# Mutations in a nanobody directed at Eimeria 6-phosphogluconate dehydrogenase

The surface covered by the binder spanned helices, a short strand and adjoining loops of a putative 6-phosphogluconate dehydrogenase from Eimeria, and it mixed charged, polar and nonpolar side chains. The target sequence may represent only one domain of the enzyme. The binder was a 117-residue nanobody, numbered sequentially along its chain rather than by an antibody scheme.

Target sequence: MACELGVYGLAVMGVNLALNAASKGFQVCVGNRTPSKVDAALQMAATQGLREKFVGAKDTKEFVENIKRPRRIIMMVQASV

Starting nanobody: QVQLVESGGGLVQSGDSLRLSCTASGRISSFASVGWYRQAPGKRRELVADIFRSGITVYADSVKGRFTISRDNTKDTVYLQMNSLKPEDTAVYYCNAQGPGYSKQYWGKGTQVTVSS

Here is the predicted structure of the unmutated complex.
Amino acid sequence: MACELGVYGLAVMGVNLALNAASKGFQVCVGNRTPSKVDAALQMAATQGLREKFVGAKDTKEFVENIKRPRRIIMMVQASV
Amino acid sequence: QVQLVESGGGLVQSGDSLRLSCTASGRISSFASVGWYRQAPGKRRELVADIFRSGITVYADSVKGRFTISRDNTKDTVYLQMNSLKPEDTAVYYCNAQGPGYSKQYWGKGTQVTVSS
Repeated sequence: MACELGVYGLAVMGVNLALNAASKGFQVCVGNRTPSKVDAALQMAATQGLREKFVGAKDTKEFVENIKRPRRIIMMVQASV
Repeated sequence: QVQLVESGGGLVQSGDSLRLSCTASGRISSFASVGWYRQAPGKRRELVADIFRSGITVYADSVKGRFTISRDNTKDTVYLQMNSLKPEDTAVYYCNAQGPGYSKQYWGKGTQVTVSS
């Protein structure tokens, strides 16, 4: 199932953006550098009845492959000073 | 290639219990989650219960206190114990698993549960 957008980076803001998109009916692929954050995001989506809207990805290859073309990706990276 | 096989569905009376089983052809402990969805005629498919690799469980509000999901890793099987069944629980029940790599979801063929009043 191809996701309509992807969110990479699942700290507080990233998860909230993904949940907000899912609450509006979008299929969202979620990925993170640390795999345990993906598990936590899926659990949080499930507690809000949005589990079927989330697709986790174990790495960047899966993340990109799960997103339909043209790909819409939100990267939640911490800015360097 | 993961196959999920549901069993235990049937016709029962209101107040009865049923236990559904979902057996995986692969090692069930490796999946991110395994759970149950249901679809009643004319309704959207809805989550019933989910059990995550961590052991955390989630239930739909409509089944809390009546249904219990559990996992037996030695038999590669997830169970749904359904107590105090109501006519509103009538649906096709589907097993769903999120693969270990997250890239795929697997669905069983479904098993019919019918609760007569």

All structures and outcomes came from computation, and none was measured in an assay. Each round mutated the best design so far, called the working design, and was compared with it. The starting nanobody had no reliable modelled position on the target.

## Round 1: Phe52Trp and Gln98Lys

The predicted change in binding for Phe52Trp with Gln98Lys was a decrease. The pair enlarged an aromatic ring in CDR2 and added a positive charge to CDR3. Neither parent nor variant docked reliably, so contacts could not explain the result.

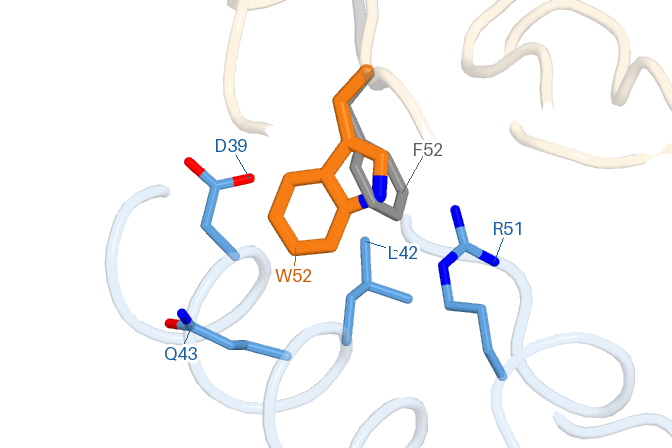
Phe52Trp near target Asp39, Leu42, Gln43 and Arg51, with the old binder overlaid on the new pose (old side chain gray, new orange, target residues blue). Each close-up shows one of several predicted models, with close polar atoms joined by dashes; the text follows the consensus of the predictions, so the two can differ.

## Round 2: Asp50Asn and Tyr102Trp

The computed effect of Asp50Asn with Tyr102Trp on affinity was detrimental. CDR2 lost a negative charge and CDR3 gained a larger ring, but the placement stayed too uncertain to suggest a cause.

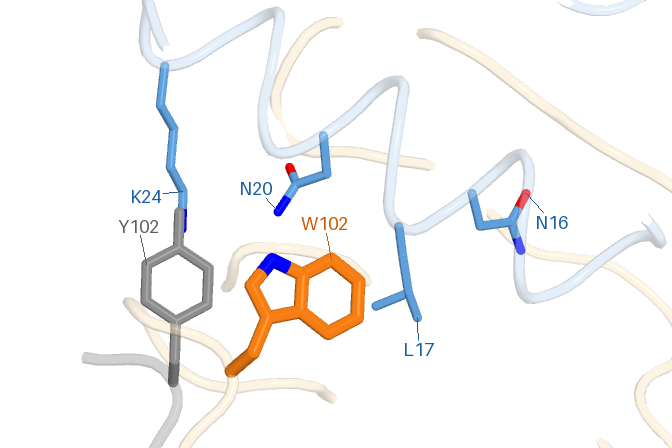
Tyr102Trp near target Asn16, Leu17, Asn20 and Lys24, with the old binder overlaid on the new pose.

## Round 3: Phe52Gln and Ser103Asn

Phe52Gln and Ser103Asn together weakened predicted binding. Polar amides replaced a ring in CDR2 and a small hydroxyl side chain in CDR3, and again no dependable interface formed.

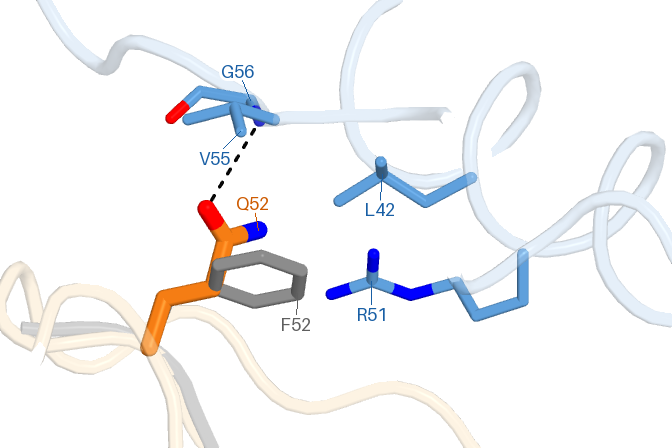
Phe52Gln near target Leu42, Arg51, Val55 and Gly56, with the old binder overlaid on the new pose.

## Round 4: Ser54Pro and Ser103Lys

After Ser54Pro and Ser103Lys, modelled affinity stood below that of the working design. Proline restricts the CDR2 backbone and lysine adds charge to CDR3, but without a settled pose neither could be tied to the loss.

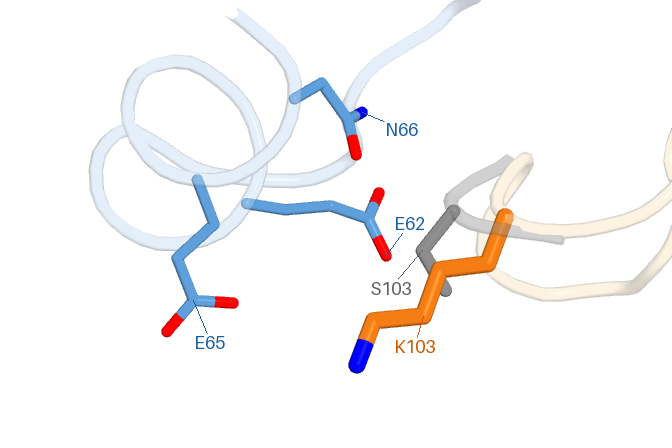
Ser103Lys near target Glu62, Glu65 and Asn66.

## Round 5: Ile56Thr

The predicted effect of Ile56Thr on binding was neutral. A smaller, more polar side chain in CDR2 left the pose unresolved, and the starting nanobody remained the working design.

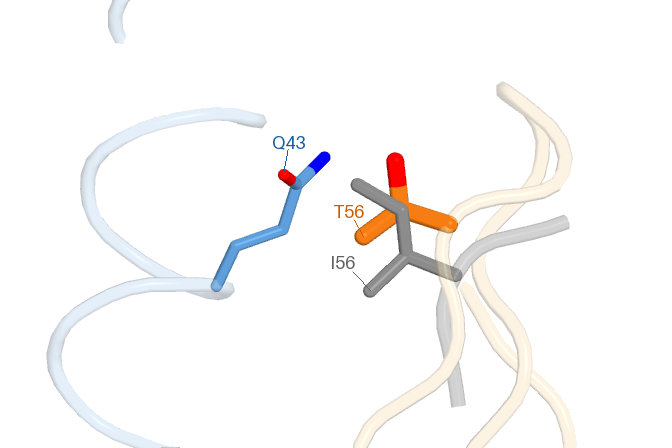
Ile56Thr beside target Gln43.

## Round 6: Pro100Tyr and Tyr102Val

For Pro100Tyr with Tyr102Val, the computed change in binding was a large increase. The nanobody now adopted a well-defined pose, with both new CDR3 residues at the interface. Tyr100 hydrogen-bonded to target Asp39 and lay against target Gly56 and Lys58. Val102 nestled among target Met1, Ala2, Val55 and Asn66, and its backbone hydrogen-bonded to that asparagine.

A flat ring can rest closely on glycine, which has no side chain, while a compact valine may fit where tyrosine was too bulky. The contribution of each mutation could not be separated. Both entered the working design.

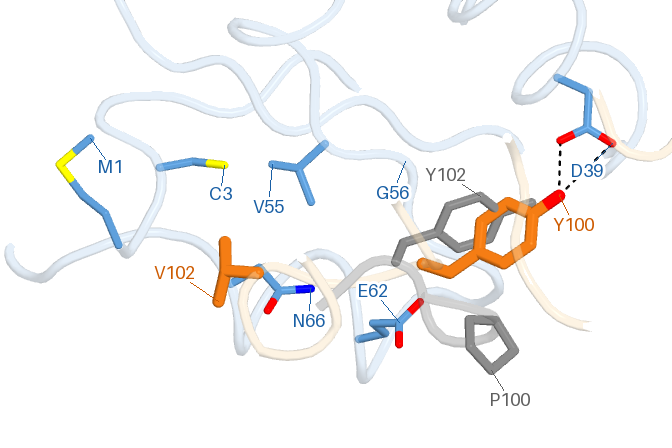
Pro100Tyr and Tyr102Val among target Met1, Asp39, Val55, Gly56 and Asn66, with the old binder overlaid on the new pose.

## Round 7: Asp50Thr and Ser54Pro

Asp50Thr with Ser54Pro had a detrimental effect on predicted affinity. In CDR2, Asp50 had formed a salt bridge with target Arg51, whereas Thr50 only grazed target Ala46. Pro54 traded serine's faint contact with target Gln43 for packing on target Asp39, and binder Phe52 gained contact with the arginine. The added packing probably did not make up for the lost charge pair, and the variant was dropped.

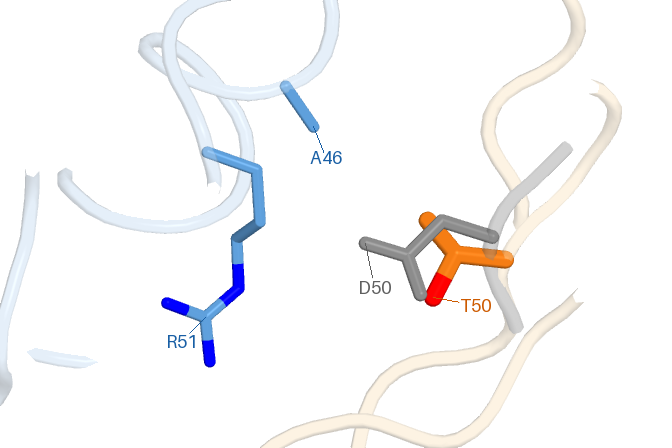
Asp50Thr beside target Ala46 and Arg51.

## Round 8: Phe52Thr and Tyr100Phe

Phe52Thr and Tyr100Phe greatly weakened modelled binding. Phe52 had covered Leu42, Gln43 and Ala46 on a target helix, a patch that threonine is probably too small to span. Phe100 kept the ring but lacked the hydroxyl that could bond to target Asp39. The pose became unreliable, and either change could have been responsible.

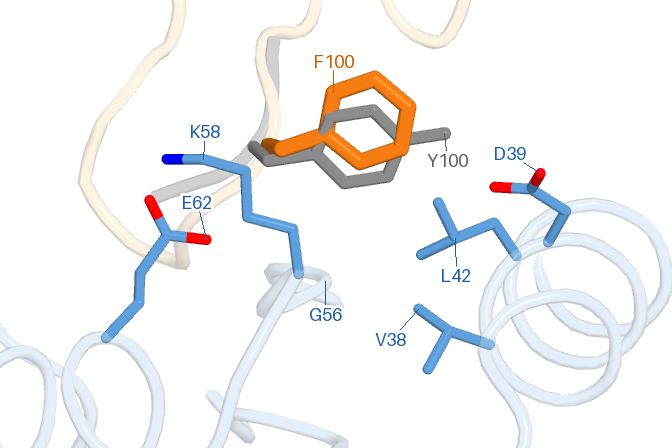
Tyr100Phe near target Asp39, Gly56 and Lys58, with the variant overlaid on the earlier design's pose.

## Round 9: Ser54Asp

With Ser54Asp, predicted affinity rose above that of the working design. Serine had only brushed target Gln43, while aspartate hydrogen-bonded to it. The longer side chain, a good acceptor for a glutamine amide, likely explained the gain. Asp54 was carried forward.

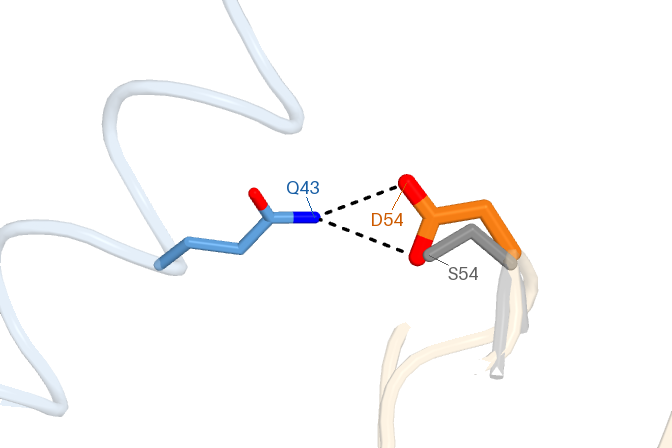
Ser54Asp beside target Gln43.

## Round 10: Phe52Leu and Tyr100Thr

The computed effect of Phe52Leu with Tyr100Thr on binding was strongly negative. Phe52 had rested on target Leu42, Gln43, Ala46 and Arg51, but the nanobody took a different pose, with Leu52 against target Asp39, Ala40 and Gln43. Thr100 scarcely reached target Gly56 and lost tyrosine's contacts with target Asp39 and Lys58. The smaller side chains apparently could not hold the earlier arrangement, and neither was kept.

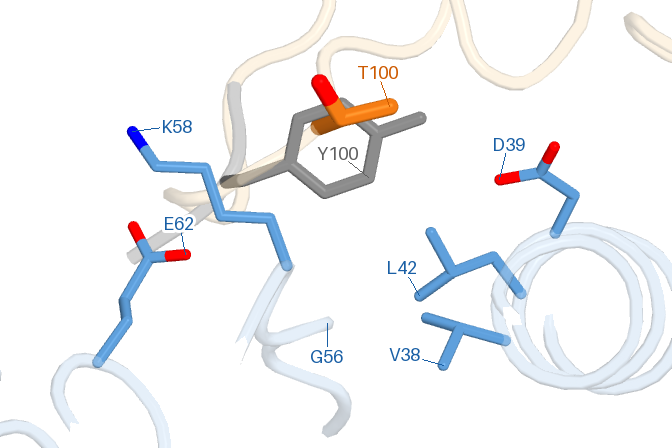
Tyr100Thr near target Asp39, Gly56 and Lys58.

## Round 11: Gln98Lys and Gln105Asn

The modelled change in binding for Gln98Lys with Gln105Asn was an increase. In CDR3, Lys98 still lay against target Arg51 but lost glutamine's hydrogen bond to it. Asn105 gave up light contacts with target Gln27 and Val55 and made no steady new ones. These contacts did not explain the gain, and neither mutation was tested alone. Both joined the working design.

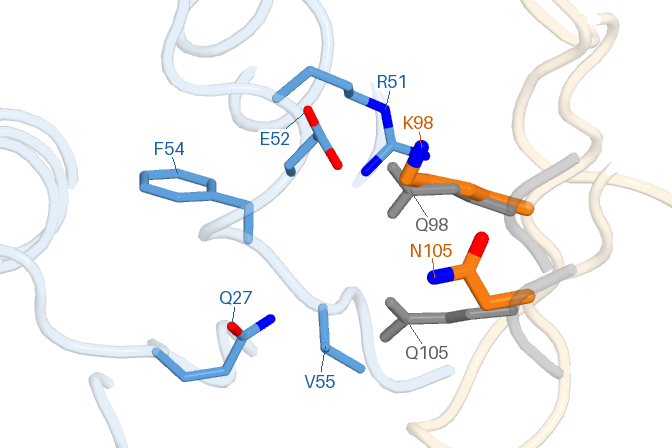
Gln98Lys and Gln105Asn near target Gln27, Arg51, Glu52 and Val55.

## Round 12: Phe52Leu and Tyr100Gln

Phe52Leu with Tyr100Gln was highly detrimental to predicted affinity. The pair removed the rings that had covered the target helix around Leu42 and the surface at target Gly56 and Lys58, and no trustworthy pose remained. Leucine preserved hydrophobicity and glutamine the capacity to hydrogen-bond, so ring shape may have mattered at one or both positions.

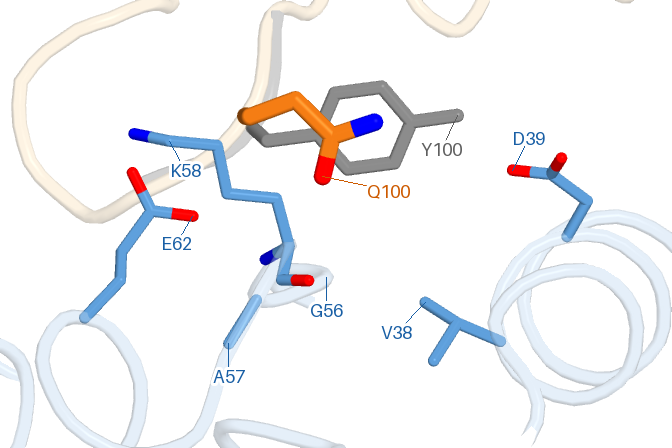
Tyr100Gln near target Asp39, Gly56 and Lys58, with the variant overlaid on the earlier design's pose.

## Round 13: Phe52Trp

Phe52Trp weakened computed binding. Tryptophan kept phenylalanine's packing on target Leu42, Gln43 and Arg51 but not on Ala46. Binder Ser33 lost its hydrogen bond to target Arg51, binder Asp50 lost its salt bridge to the same residue, and binder Asp54 no longer bonded to target Gln43. The larger ring seemed to displace its polar neighbours, so Phe52 stayed.

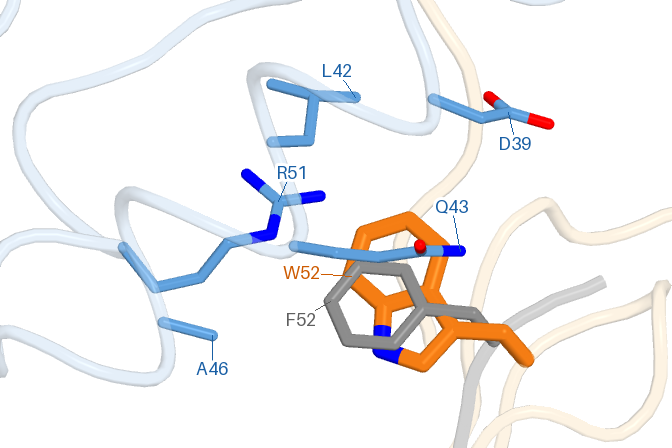
Phe52Trp among target Leu42, Gln43, Ala46 and Arg51.

## Round 14: Phe31Ile and Phe52Trp

Predicted affinity after Phe31Ile and Phe52Trp fell below that of the working design. Position 31, in CDR1, made no steady target contact with either side chain. Trp52 lay on target Asp39, Leu42 and Gln43, away from Ala46 and Arg51, and the bonds from binder Ser33, Asp50 and Asp54 were again lost. Given round 13, tryptophan was the likely cause.

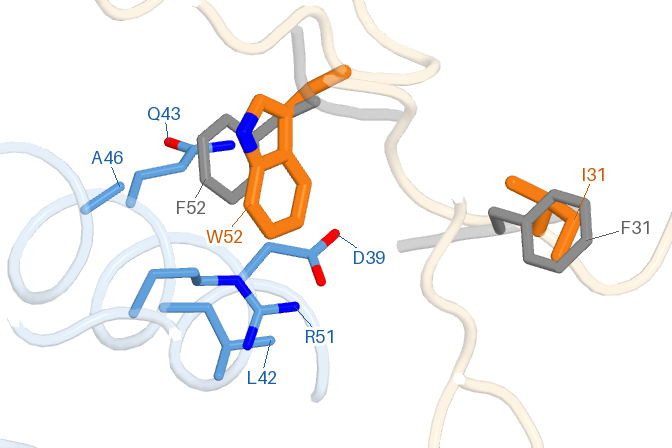
Phe31Ile and Phe52Trp, shown with target Asp39, Leu42, Gln43, Ala46 and Arg51.

## Round 15: Ser30Asp and Ile56Thr

The modelled effect of Ser30Asp with Ile56Thr on binding was neutral. Position 30, in CDR1, had no lasting target contact before or after. Thr56 leaned on target Gln43 as isoleucine had, suggesting that either branched side chain could serve. The working design was unchanged.

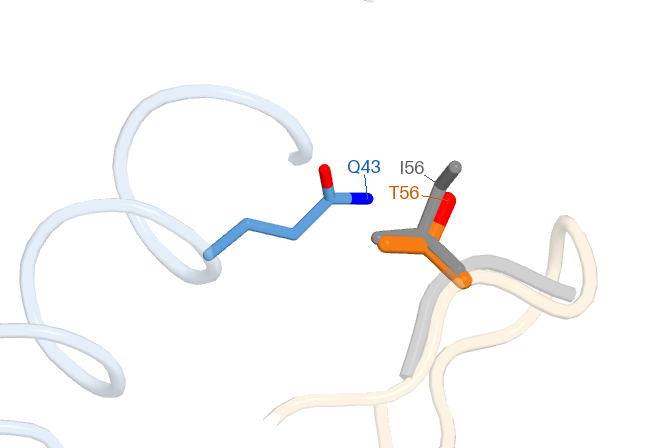
Ile56Thr beside target Gln43.

## Round 16: Asp50Trp and Lys98Ser

For Asp50Trp with Lys98Ser, the predicted change in binding was a large decrease. Trp50 packed on target Gln43 in place of aspartate's salt bridge to target Arg51, and the pose shifted. Ser98 hydrogen-bonded to the arginine where lysine had packed, as did the backbone of binder Gly99, and binder Tyr100 gained packing on target Val38 and Asp39.

However, binder Ser33 lost its bond to target Arg51, and framework residues Tyr37 and Arg45 of the binder lost their hold on target Glu52. Bulk in place of a paired charge plausibly drove the shift, though this was not isolated.

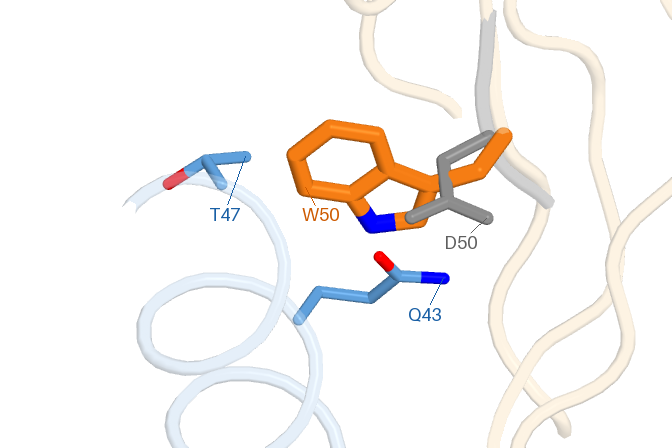
Asp50Trp near target Gln43 and Thr47, with the old binder overlaid on the new pose.

## Round 17: Ser33Asn and Phe52Glu

The computed effect of Ser33Asn with Phe52Glu on affinity was detrimental. Asn33, in CDR1, kept serine's hydrogen bond to target Arg51 and added packing. Glu52 retained only target Gln43 of phenylalanine's partners, and both it and binder Asp54 came close to the like-charged target Asp39.

Binder Asp50 and the Ile56 backbone gained hydrogen bonds to target Gln43, but the salt bridges to target Arg51 and Glu52 disappeared, along with binder Tyr37's packing on the latter. Repulsion and lost ring packing were plausible causes.

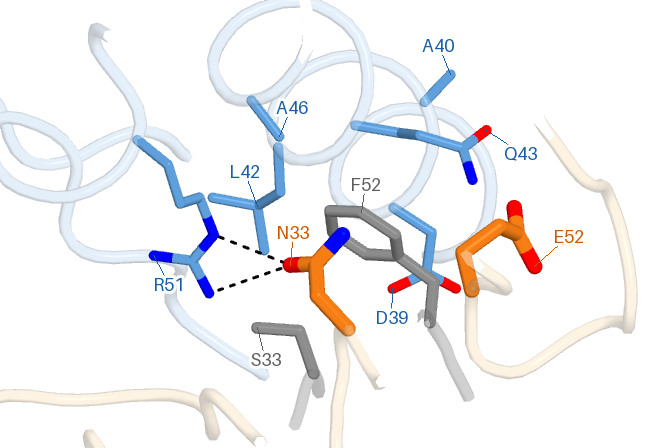
Ser33Asn and Phe52Glu near target Asp39, Leu42, Gln43 and Arg51.

## Round 18: Asp50Gln and Ile56His

Asp50Gln and Ile56His weakened predicted binding. Neutral Gln50 lay against target Arg51 without aspartate's salt bridge, while His56 preserved the packing on target Gln43. Target Glu52 exchanged its salt bridge with binder Arg45 for one with binder Lys98 and gained a hydrogen bond from binder Tyr37. Framework Leu47 of the binder left target Ala46. The loss was consistent with a preference for an acid at binder position 50.

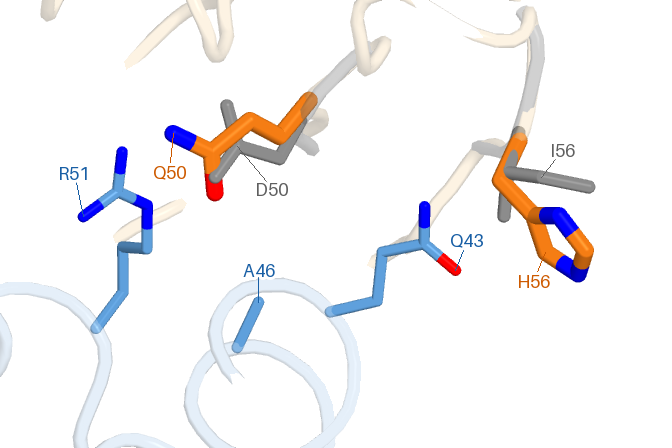
Asp50Gln and Ile56His near target Gln43, Ala46 and Arg51.

## Round 19: Ser30Asp

After Ser30Asp, modelled affinity stood level with that of the working design. Neither side chain steadily touched the target, so the added charge probably had no partner to attract or repel. The mutation was not retained.

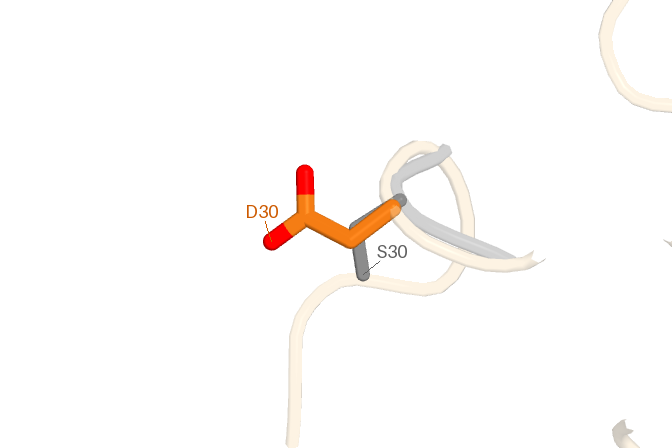
Ser30Asp, with no target residue close enough to be drawn.

## The resulting design

The best design overall was that of round 11, carrying Ser54Asp, Gln98Lys, Pro100Tyr, Tyr102Val and Gln105Asn. Its interface was modelled with confidence, and its predicted binding was far better than that of the starting nanobody.

Final nanobody: QVQLVESGGGLVQSGDSLRLSCTASGRISSFASVGWYRQAPGKRRELVADIFRDGITVYADSVKGRFTISRDNTKDTVYLQMNSLKPEDTAVYYCNAKGYGVSKNYWGKGTQVTVSS

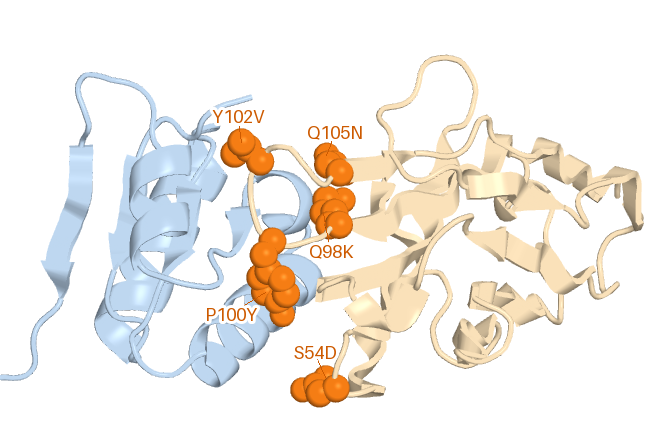
The whole final complex, with the target pale blue, the binder pale orange and side chains that differ from the start as orange spheres.

## What the predictions favored

The predictions favored a CDR3 with tyrosine at position 100, lying on target Gly56 and Lys58 and bonding to target Asp39, together with compact valine at 102 near the target's N-terminus, Val55 and Asn66. Between them, binder Gly101 made a backbone hydrogen bond with target Gly56. Binder Lys98 with Asn105 was also preferred, for reasons that remained unclear.

Along the target helix, the models favored phenylalanine at binder position 52 and the hydrogen-bond acceptor aspartate at 54, facing target Gln43. Target Arg51 was best met by the acid of binder Asp50, supported by Ser33. Binder Tyr37, Arg45 and Trp107 surrounded target Glu52, and binder Leu47 and Val58 covered target Ala46, although none of these binder residues was varied. Binder position 30 tolerated aspartate, and 56 tolerated threonine.

The predictions argued against tryptophan at binder position 52. They also disfavored smaller or acidic side chains there, removal of the charge at 50 and replacement of Tyr100, though those changes were tested only in pairs. In these models, new contacts did not compensate when a mutation disturbed the fitted rings or the salt bridge to target Arg51.